# Side-chain replacements in a minibinder against an Actinomadura DUF397 protein

The starting design is a 70-residue minibinder that lays its third strand alongside a strand of its target, a DUF397 domain-containing protein from Actinomadura.

Target sequence: MGRLRIRSLKVGEDAYRWSAGHVHGPDGADCREVVRIARTGHRGRGLQVTFRPGRGLLVNDGYPMHDGLVWRAADDAPLNLHLPSVVRAVLDAAVERGWDTRSDLDLDGWELLDAVVARLPSAP

Starting design: MIRTVEFEVDGFEIIVQLYPDGDIVLAMDSPLEDALKPNDNGEVVVDKDAPYKDEIVKKLKENGIKVVVA

Structure prediction before any mutation:
């Protein structure tokens, strides 16, 4: 399995540890982009949000220059999971769906994507 | 628009994102997790005892970010 760089996210007085990156199975199959978020000090896995590729569902292919990108072909707007604003939006969208920030939860990233985008300031 | 500032200190990455309303979100490599945090006044608070404190403060100021050392 791939190893993801662990970073800290600070939002106000709250602190989280998170990672985002490409993960694949032993033979290079089952590739996916994964975001993991947990409160600093949480002893479990925390939140895991997975973006699996599919028809019209695009993820980073594992090359460093494409790291962290997910998007739907119809949107034509890649979302960079290495940006703290995007990770914050993922966190907040999960909370809106009932995550209490202190438990383990697995979510489908594509089902969350519209809520994530809605939480980002609009581009000019 | 969100303004993004990225830099490294001793190979550890720091990312600062400044929202149009003055809000700040920080990400940093985990060895720096206790070194800095945002406050409610649009400033980055750098721990006075943080590793690499002087360099972190310098690079934040060089990028136009308001800094408090505490």
């Amino acid at each position: 399995m791939g190893r993801l760089r662990i970073r800290s996210l600070k939002v106000g007085e709250d602190a989280y540890r998170w990672s985002a990156g490409h993960v694949h199975g032993p033979d290079g199959a089952d590739c996916r982009e994964v975001v993991r978020i947990a409160r600093t000090g949480h002893r479990g896995r925390g939140l895991q949000v997975t973006f699996r590729p599919g028809r019209g569902l695009l993820v980073n292919d594992g090359y460093p220059m494409h790291d962290g990108l997910v998007w739907r072909a119809a949107d034509d707007a890649p979302l960079n999971l290495h940006l703290p604003s995007v990770v914050r939006a993922v966190l907040d969208a999960a909370v809106e769906r009932g995550w209490d920030t202190r438990s383990d939860l697995d979510l489908d990233g594509w089902e969350l994507l519209d809520a994530v985008v809605a939480r980002l300031p609009s581009a000019p | 628009m969100i303004r993004t500032v990225e830099f490294e200190v001793d190979g550890f990455e720091i990312i600062v994102q400044l929202y149009p309303d003055g809000d700040i979100v920080l990400a940093m490599d985990s060895p720096l997790e206790d070194a800095l945090k945002p406050n409610d006044n649009g400033e980055v608070v750098v721990d006075k005892d943080a590793p690499y404190k002087d360099e972190i403060v310098k690079k934040l100021k060089e990028n136009g970010i308001k800094v408090v050392v505490a």

Binder Leu26 and Met28 form backbone hydrogen bonds with target Lys10 and Ser8. Nearby binder side chains cover target helix residues Pro84 and Ser85, while acidic ones pair with target arginines.

All structures here are models, and every effect on binding comes from calculation rather than experiment. Each variant alters the parent sequence, the best binder so far, which changes only where stated.

## Ile15Thr

Binder Ile15, in the second strand, rests on target Pro84. What happens with a smaller, polar threonine?

Result: Predicted binding is about the same. Threonine still touches Pro84 and hydrogen-bonds to target Arg7, which loses its salt bridge with binder Glu13. Gains and losses may cancel.

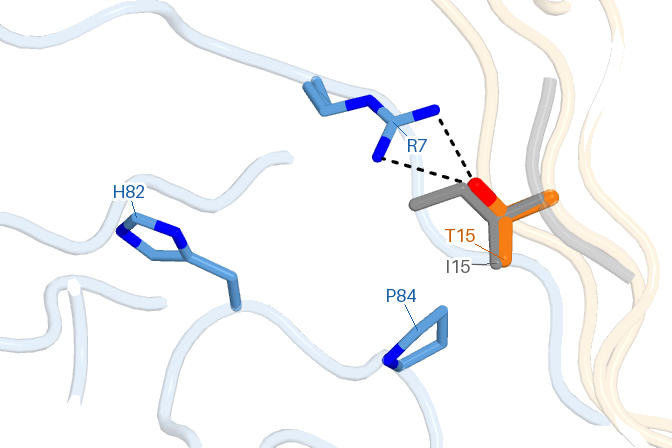
Ile15Thr beside target Arg7, His82 and Pro84, with the old side chain gray, the new orange and target residues blue. Only one of the repeated predictions is pictured each time, with dashes for its possible hydrogen bonds; the discussion ignores those that don't recur across predictions.

## Tyr19Trp

Binder Tyr19 lies against target Ser85 and Pro121. Does a larger ring matter?

Result: The predicted effect is neutral. Tryptophan keeps both contacts and reaches target Arg88, but losses elsewhere, including a hydrogen bond from binder Gln17 to Ser85, may offset this.

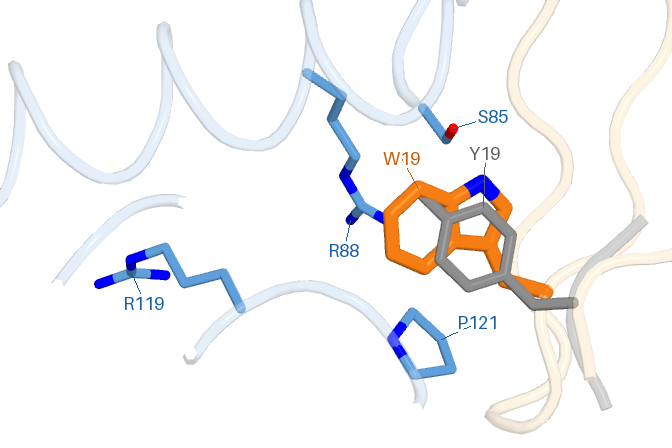
Tyr19Trp with target Ser85, Arg88, Arg119 and Pro121.

## Ile2Gln + Ile15Val

Binder Ile2 touches target Pro121, and Ile15 touches target Pro84. What follows from making one polar and shortening the other?

Result: Predicted binding is much weaker, and no reliable complex emerges. Since position 15 accepts threonine, which resembles valine in shape, suspicion falls on Ile2Gln, though it is not tested alone.

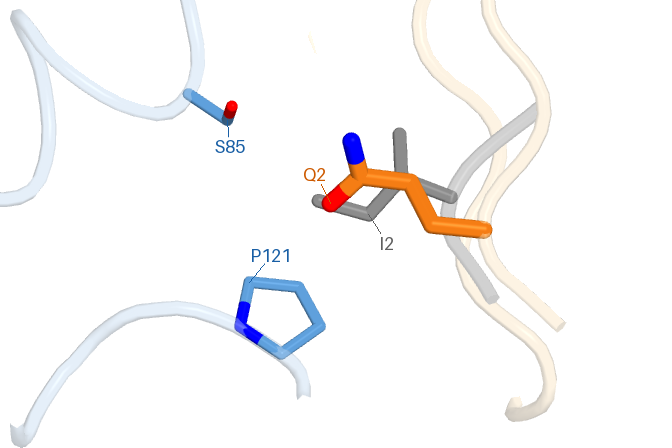
Ile2Gln near target Ser85 and Pro121.

## Ile15Pro

How does proline fare where binder Ile15 meets target Pro84?

Result: It is predicted to impair binding greatly, leaving the binder's placement uncertain. Proline lacks a backbone amide hydrogen and probably disrupts the second strand.

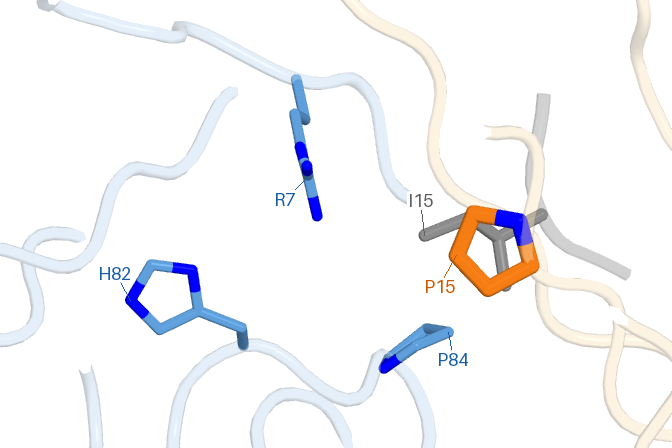
Ile15Pro near target Arg7, His82 and Pro84.

## Gln17Leu + Asp40Lys

Binder Gln17 lies over target Pro84 and Ser85, hydrogen-bonding to the latter, while binder Asp40 has no lasting target contact. What do leucine and a reversed charge bring?

Result: Predicted binding is much stronger, and this becomes the parent sequence. Leu17 covers the same residues without the hydrogen bonds, and binder Val25 gains contact with target Leu9 and Val11. Lys40 makes no steady contact, so nonpolar packing is the likelier cause, although the replacements are not separated.

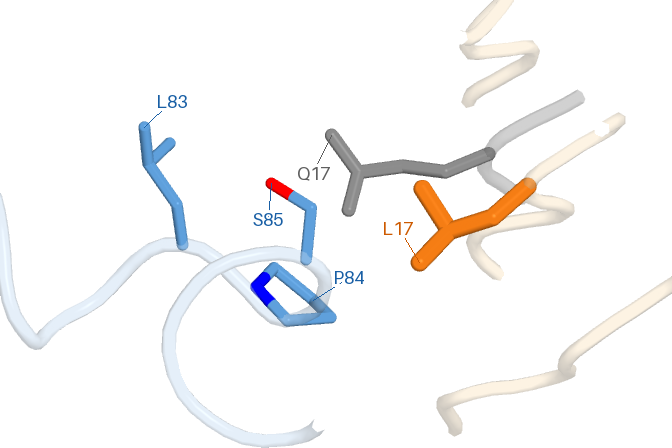
Gln17Leu with target Leu83, Pro84 and Ser85.

## Val25Ser

Binder Val25 sits among target Leu9, Val11 and Arg88. What does a hydroxyl do here?

Result: The predicted effect is strongly negative. Serine hydrogen-bonds to Arg88 but gives up Leu9 and Val11, suggesting that this patch needs a nonpolar partner.

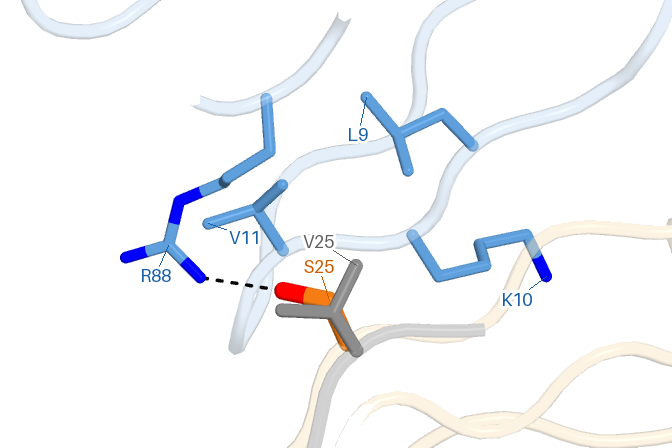
Val25Ser with target Leu9, Lys10, Val11 and Arg88.

## Leu26Met

Binder Leu26 pairs its backbone with target Lys10 and also leans against it. How does flexible methionine compare?

Result: Predicted binding is weaker. Both interactions persist, so the contacts do not explain the decline.

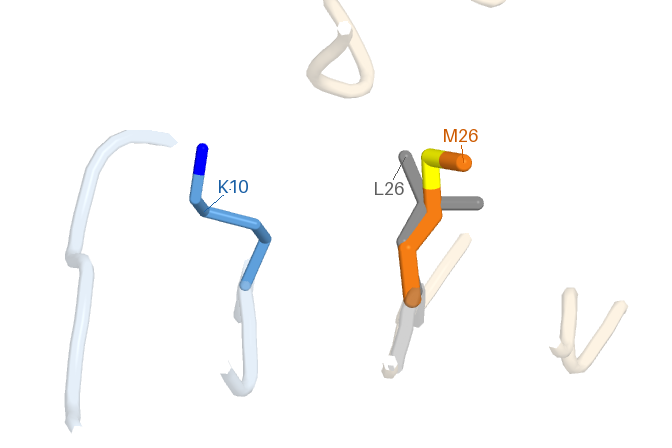
Leu26Met beside target Lys10.

## Leu17Ile + Ala27Leu + Glu33Arg

Binder Leu17 and Ala27 both touch target Pro84. Binder Glu33 forms a salt bridge with target Arg17. What comes of changing all three?

Result: The combination is predicted to impair binding severely, with no dependable arrangement of the chains. Crowding at position 27 is one possibility, but the individual effects are unknown.

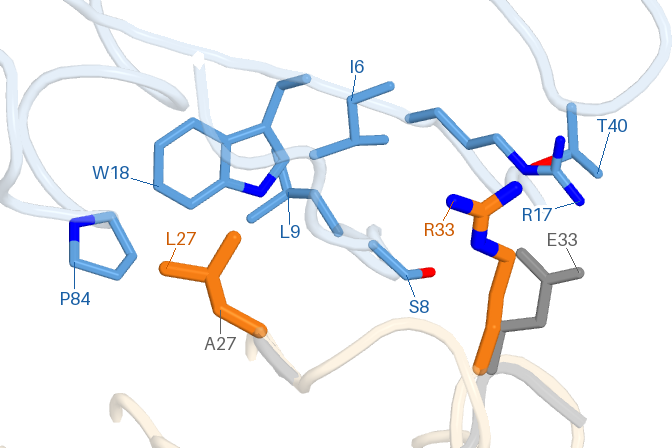
Ala27Leu + Glu33Arg overlaid on the parent's pose, near target Ser8, Arg17, Trp18 and Pro84.

## Ile24Asn + Leu26Gln

Binder Ile24 only grazes target Lys10, the strand partner of binder Leu26. What if both binder residues carry amides?

Result: Predicted binding is far weaker, and the binder cannot be placed with confidence. Losing two hydrophobic side chains may destabilize the pairing strand.

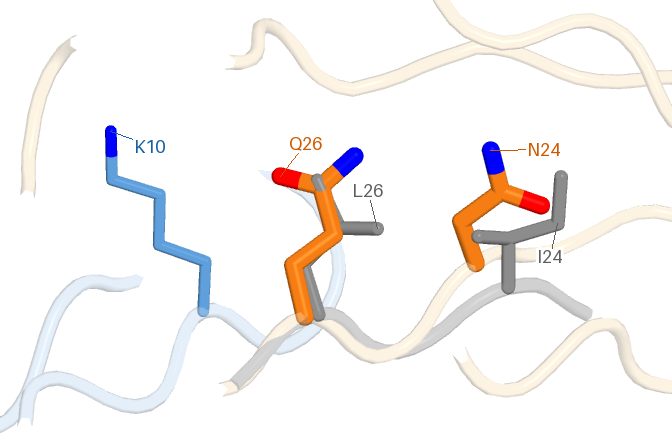
Ile24Asn + Leu26Gln near target Lys10.

## Ala27Gly + Met28Ile + Asp29Ala

Binder Ala27 touches target Pro84, Met28 pairs with target Ser8, and Asp29 forms salt bridges with target Arg5 and Arg7. How does this stretch respond to replacement?

Result: The predicted effect is strongly negative, without a trustworthy pose. Alanine cannot form salt bridges and glycine may loosen the strand, but any of the three could contribute.

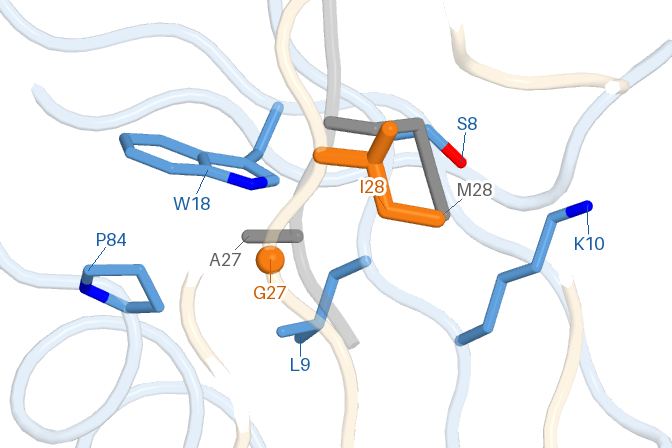
Ala27Gly + Met28Ile near target Ser8, Lys10, Trp18 and Pro84.

## Asp23Leu + Glu33Met

Binder Asp23 and Glu33 pair with target Arg88 and Arg17, respectively. What happens when both turn nonpolar?

Result: Predicted binding is much weaker. Both salt bridges vanish, and Leu23 hardly reaches Arg88. The lost charge pairing plausibly matters, though each site's share is unclear.

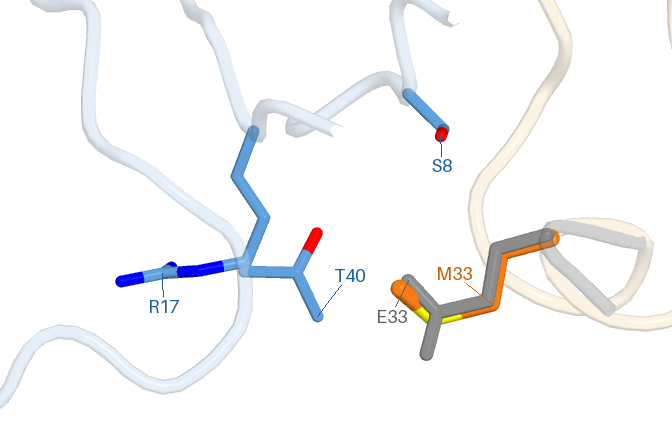
Glu33Met with target Ser8, Arg17 and Thr40.

## Ala27Ser

Binder Ala27 sets its methyl group against target Pro84. What does adding a hydroxyl do?

Result: It is predicted to improve binding and joins the parent sequence. Serine retains Pro84 and hydrogen-bonds to target Trp18 and the backbone of target Ser8, apparently satisfying polar groups with little added bulk.

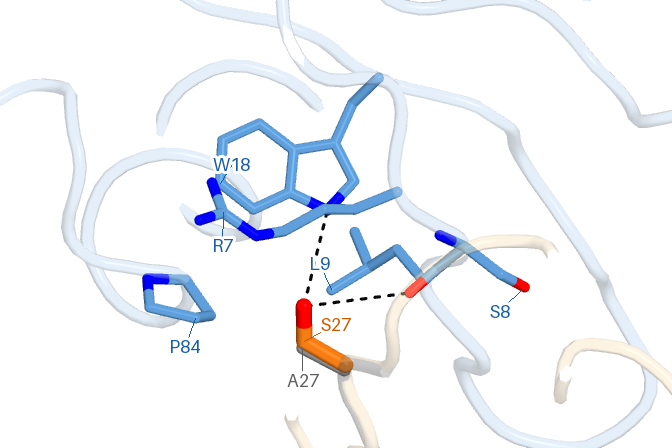
Ala27Ser with target Ser8, Trp18 and Pro84.

## Ile15Trp + Ser30Trp

Binder Ile15 contacts target Pro84, while binder Ser30 skims target Ile6 and Arg7. How do two tryptophans fare?

Result: Predicted binding hardly changes. Trp15 meets target Leu83 and Pro84, while Trp30 touches target Ile6 and Arg17 and pairs with the Ile6 backbone. Why these additions bring no gain is unclear.

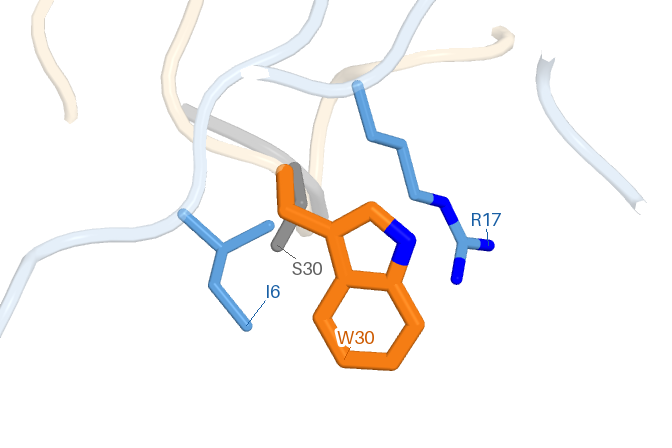
Ser30Trp beside target Ile6 and Arg17.

## Met1Gln + Phe12His + Asp23Glu

In the binder, Met1 brushes target Pro121, Phe12 has no stable target contact, and Asp23 pairs with target Arg88. What is the combined effect of replacing them?

Result: Predicted binding is stronger, and all three enter the parent sequence. Gln1 reaches target Pro124, His12 has no steady partner, and Glu23 keeps the salt bridge. The terminal contact or the longer acid may help, but neither is isolated.

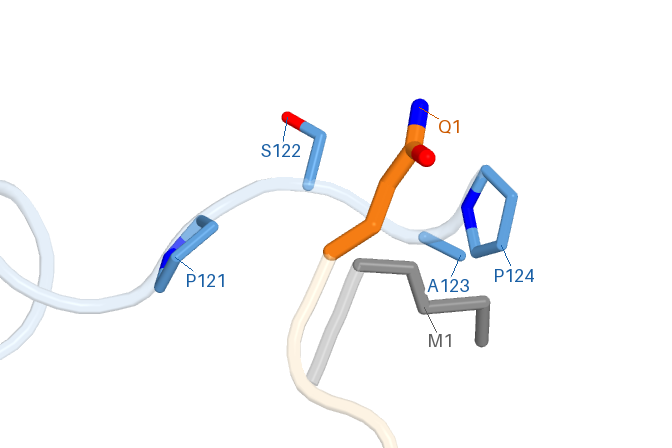
Met1Gln with target Pro121, Ser122, Ala123 and Pro124.

## Ser30Thr + Glu33Lys

Binder Ser30 lightly touches target Ile6 and Arg7, and binder Glu33 pairs with target Arg17. What do an extra methyl and a charge reversal produce?

Result: The predicted effect is roughly neutral. Thr30 hydrogen-bonds to the Ile6 backbone, while Lys33 loses the salt bridge but keeps a backbone bond to target Lys10. Either that bridge is dispensable or threonine compensates.

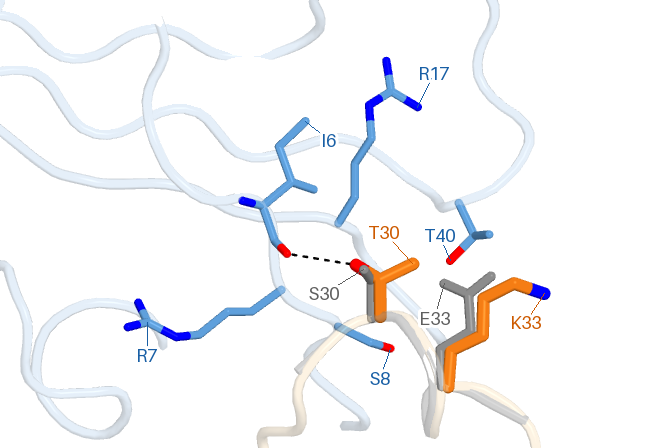
Ser30Thr + Glu33Lys with target Ile6, Arg7 and Arg17.

## Ser27Asp

Binder Ser27 hydrogen-bonds to target Ser8 and Trp18. How does an acid compare?

Result: Predicted binding stays level. Aspartate keeps the Trp18 bond and trades the Ser8 bond for a salt bridge with target Arg7, while binder Met28 loses some packing. The exchange appears even.

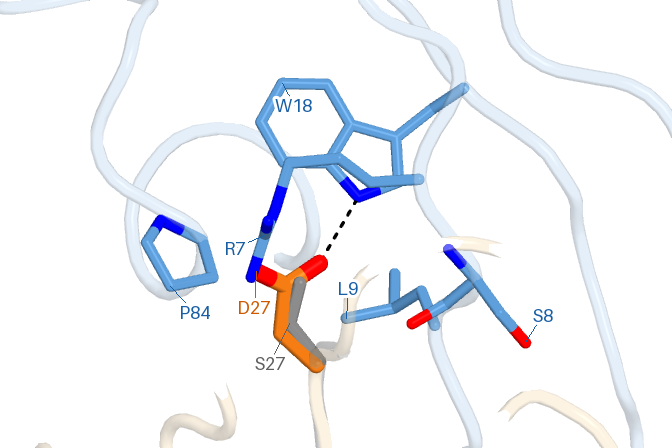
Ser27Asp with target Arg7, Ser8, Trp18 and Pro84.

## Glu13Gln + Ser27Met

Binder Glu13 pairs with target Arg7, and binder Ser27 bonds to target Ser8 and Trp18. What follows from neutralizing one and enlarging the other?

Result: The pair is predicted to impair binding greatly. Gln13 holds Arg7 by a hydrogen bond only. Met27 touches target Leu9, Trp18, Pro84 and Val87 but lacks serine's hydrogen bonds, and its strand neighbors lose packing. Crowding may contribute, as may the lost charge.

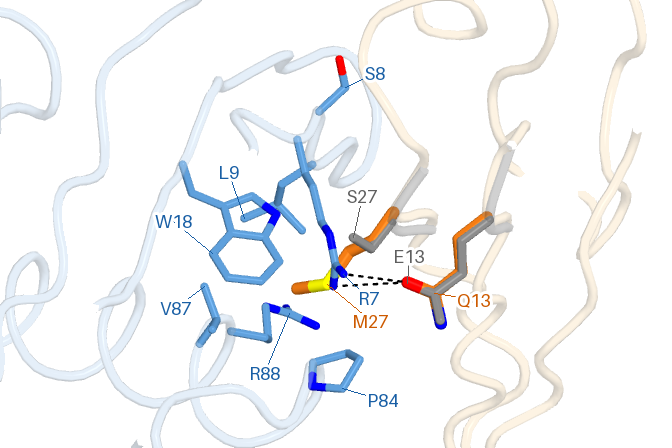
Glu13Gln + Ser27Met with target Arg7, Leu9, Trp18, Pro84 and Val87.

## Glu33Ile + Leu36Met

Binder Glu33 and Leu36 hydrogen-bond through their backbones to target Lys10, and Glu33 also pairs with target Arg17. Do their side chains matter?

Result: Predicted binding is much weaker. The backbone bonds survive and Ile33 touches target Ser8 and Lys10, but the salt bridge goes, along with packing by binder Leu26 and Met28. The replacements may unsettle the surroundings of Lys10.

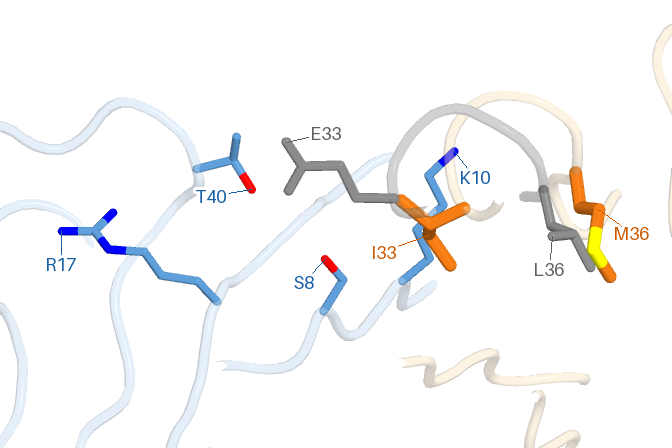
Glu33Ile + Leu36Met with target Ser8, Lys10, Arg17 and Thr40.

## Ile15Tyr

What does tyrosine do where binder Ile15 rests on target Pro84?

Result: Predicted binding is essentially unchanged. Tyrosine keeps that contact, consistent with a position that accepts many sizes provided the strand holds.

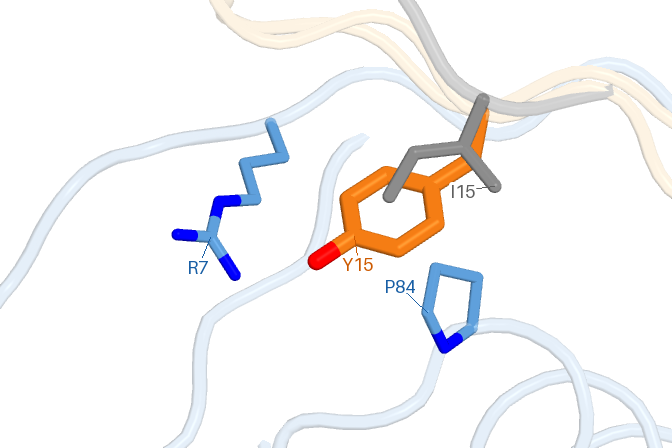
Ile15Tyr beside target Arg7 and Pro84.

## What this target wants from a binder

The best design carries Met1Gln + Phe12His + Gln17Leu + Asp23Glu + Ala27Ser + Asp40Lys. Its predicted binding is much stronger than the starting design's, and its interface is modelled with confidence.

Final design: QIRTVEFEVDGHEIIVLLYPDGEIVLSMDSPLEDALKPNKNGEVVVDKDAPYKDEIVKKLKENGIKVVVA

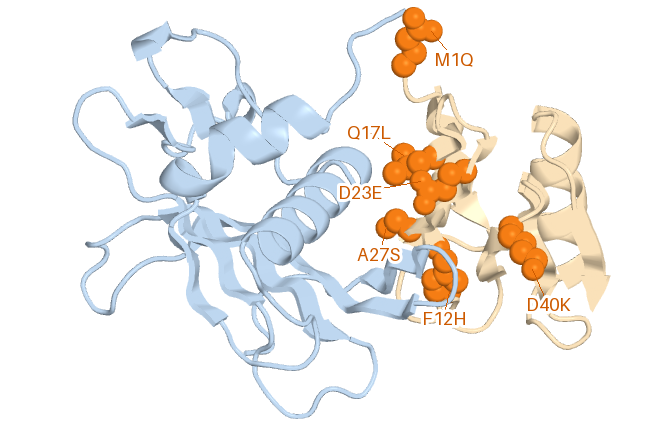
The final complex, with the target pale blue, the binder pale orange and side chains that differ from the start as orange spheres.

The predictions favor an intact binder strand, with Leu26 and Met28 paired to target Lys10 and Ser8. Beside it, they favor nonpolar valine at binder position 25 against target Leu9 and Val11, and probably leucine at 17 over target Pro84 and Ser85. Binder position 27 suits a small polar residue, serine or aspartate, that can hydrogen-bond to target Trp18.

Acids at binder positions 13, 23, 29 and 33 complement the target's arginines, although none is shown to be individually essential. Binder positions 15, 19 and 30 accept larger rings without predicted benefit. The models argue against proline at 15, serine at 25 and methionine at 26. Less certainly, because the replacements come in groups, they also disfavor bulk at 27, polar residues at 2, 24 and 26, and nonpolar substitutes for the interface acids.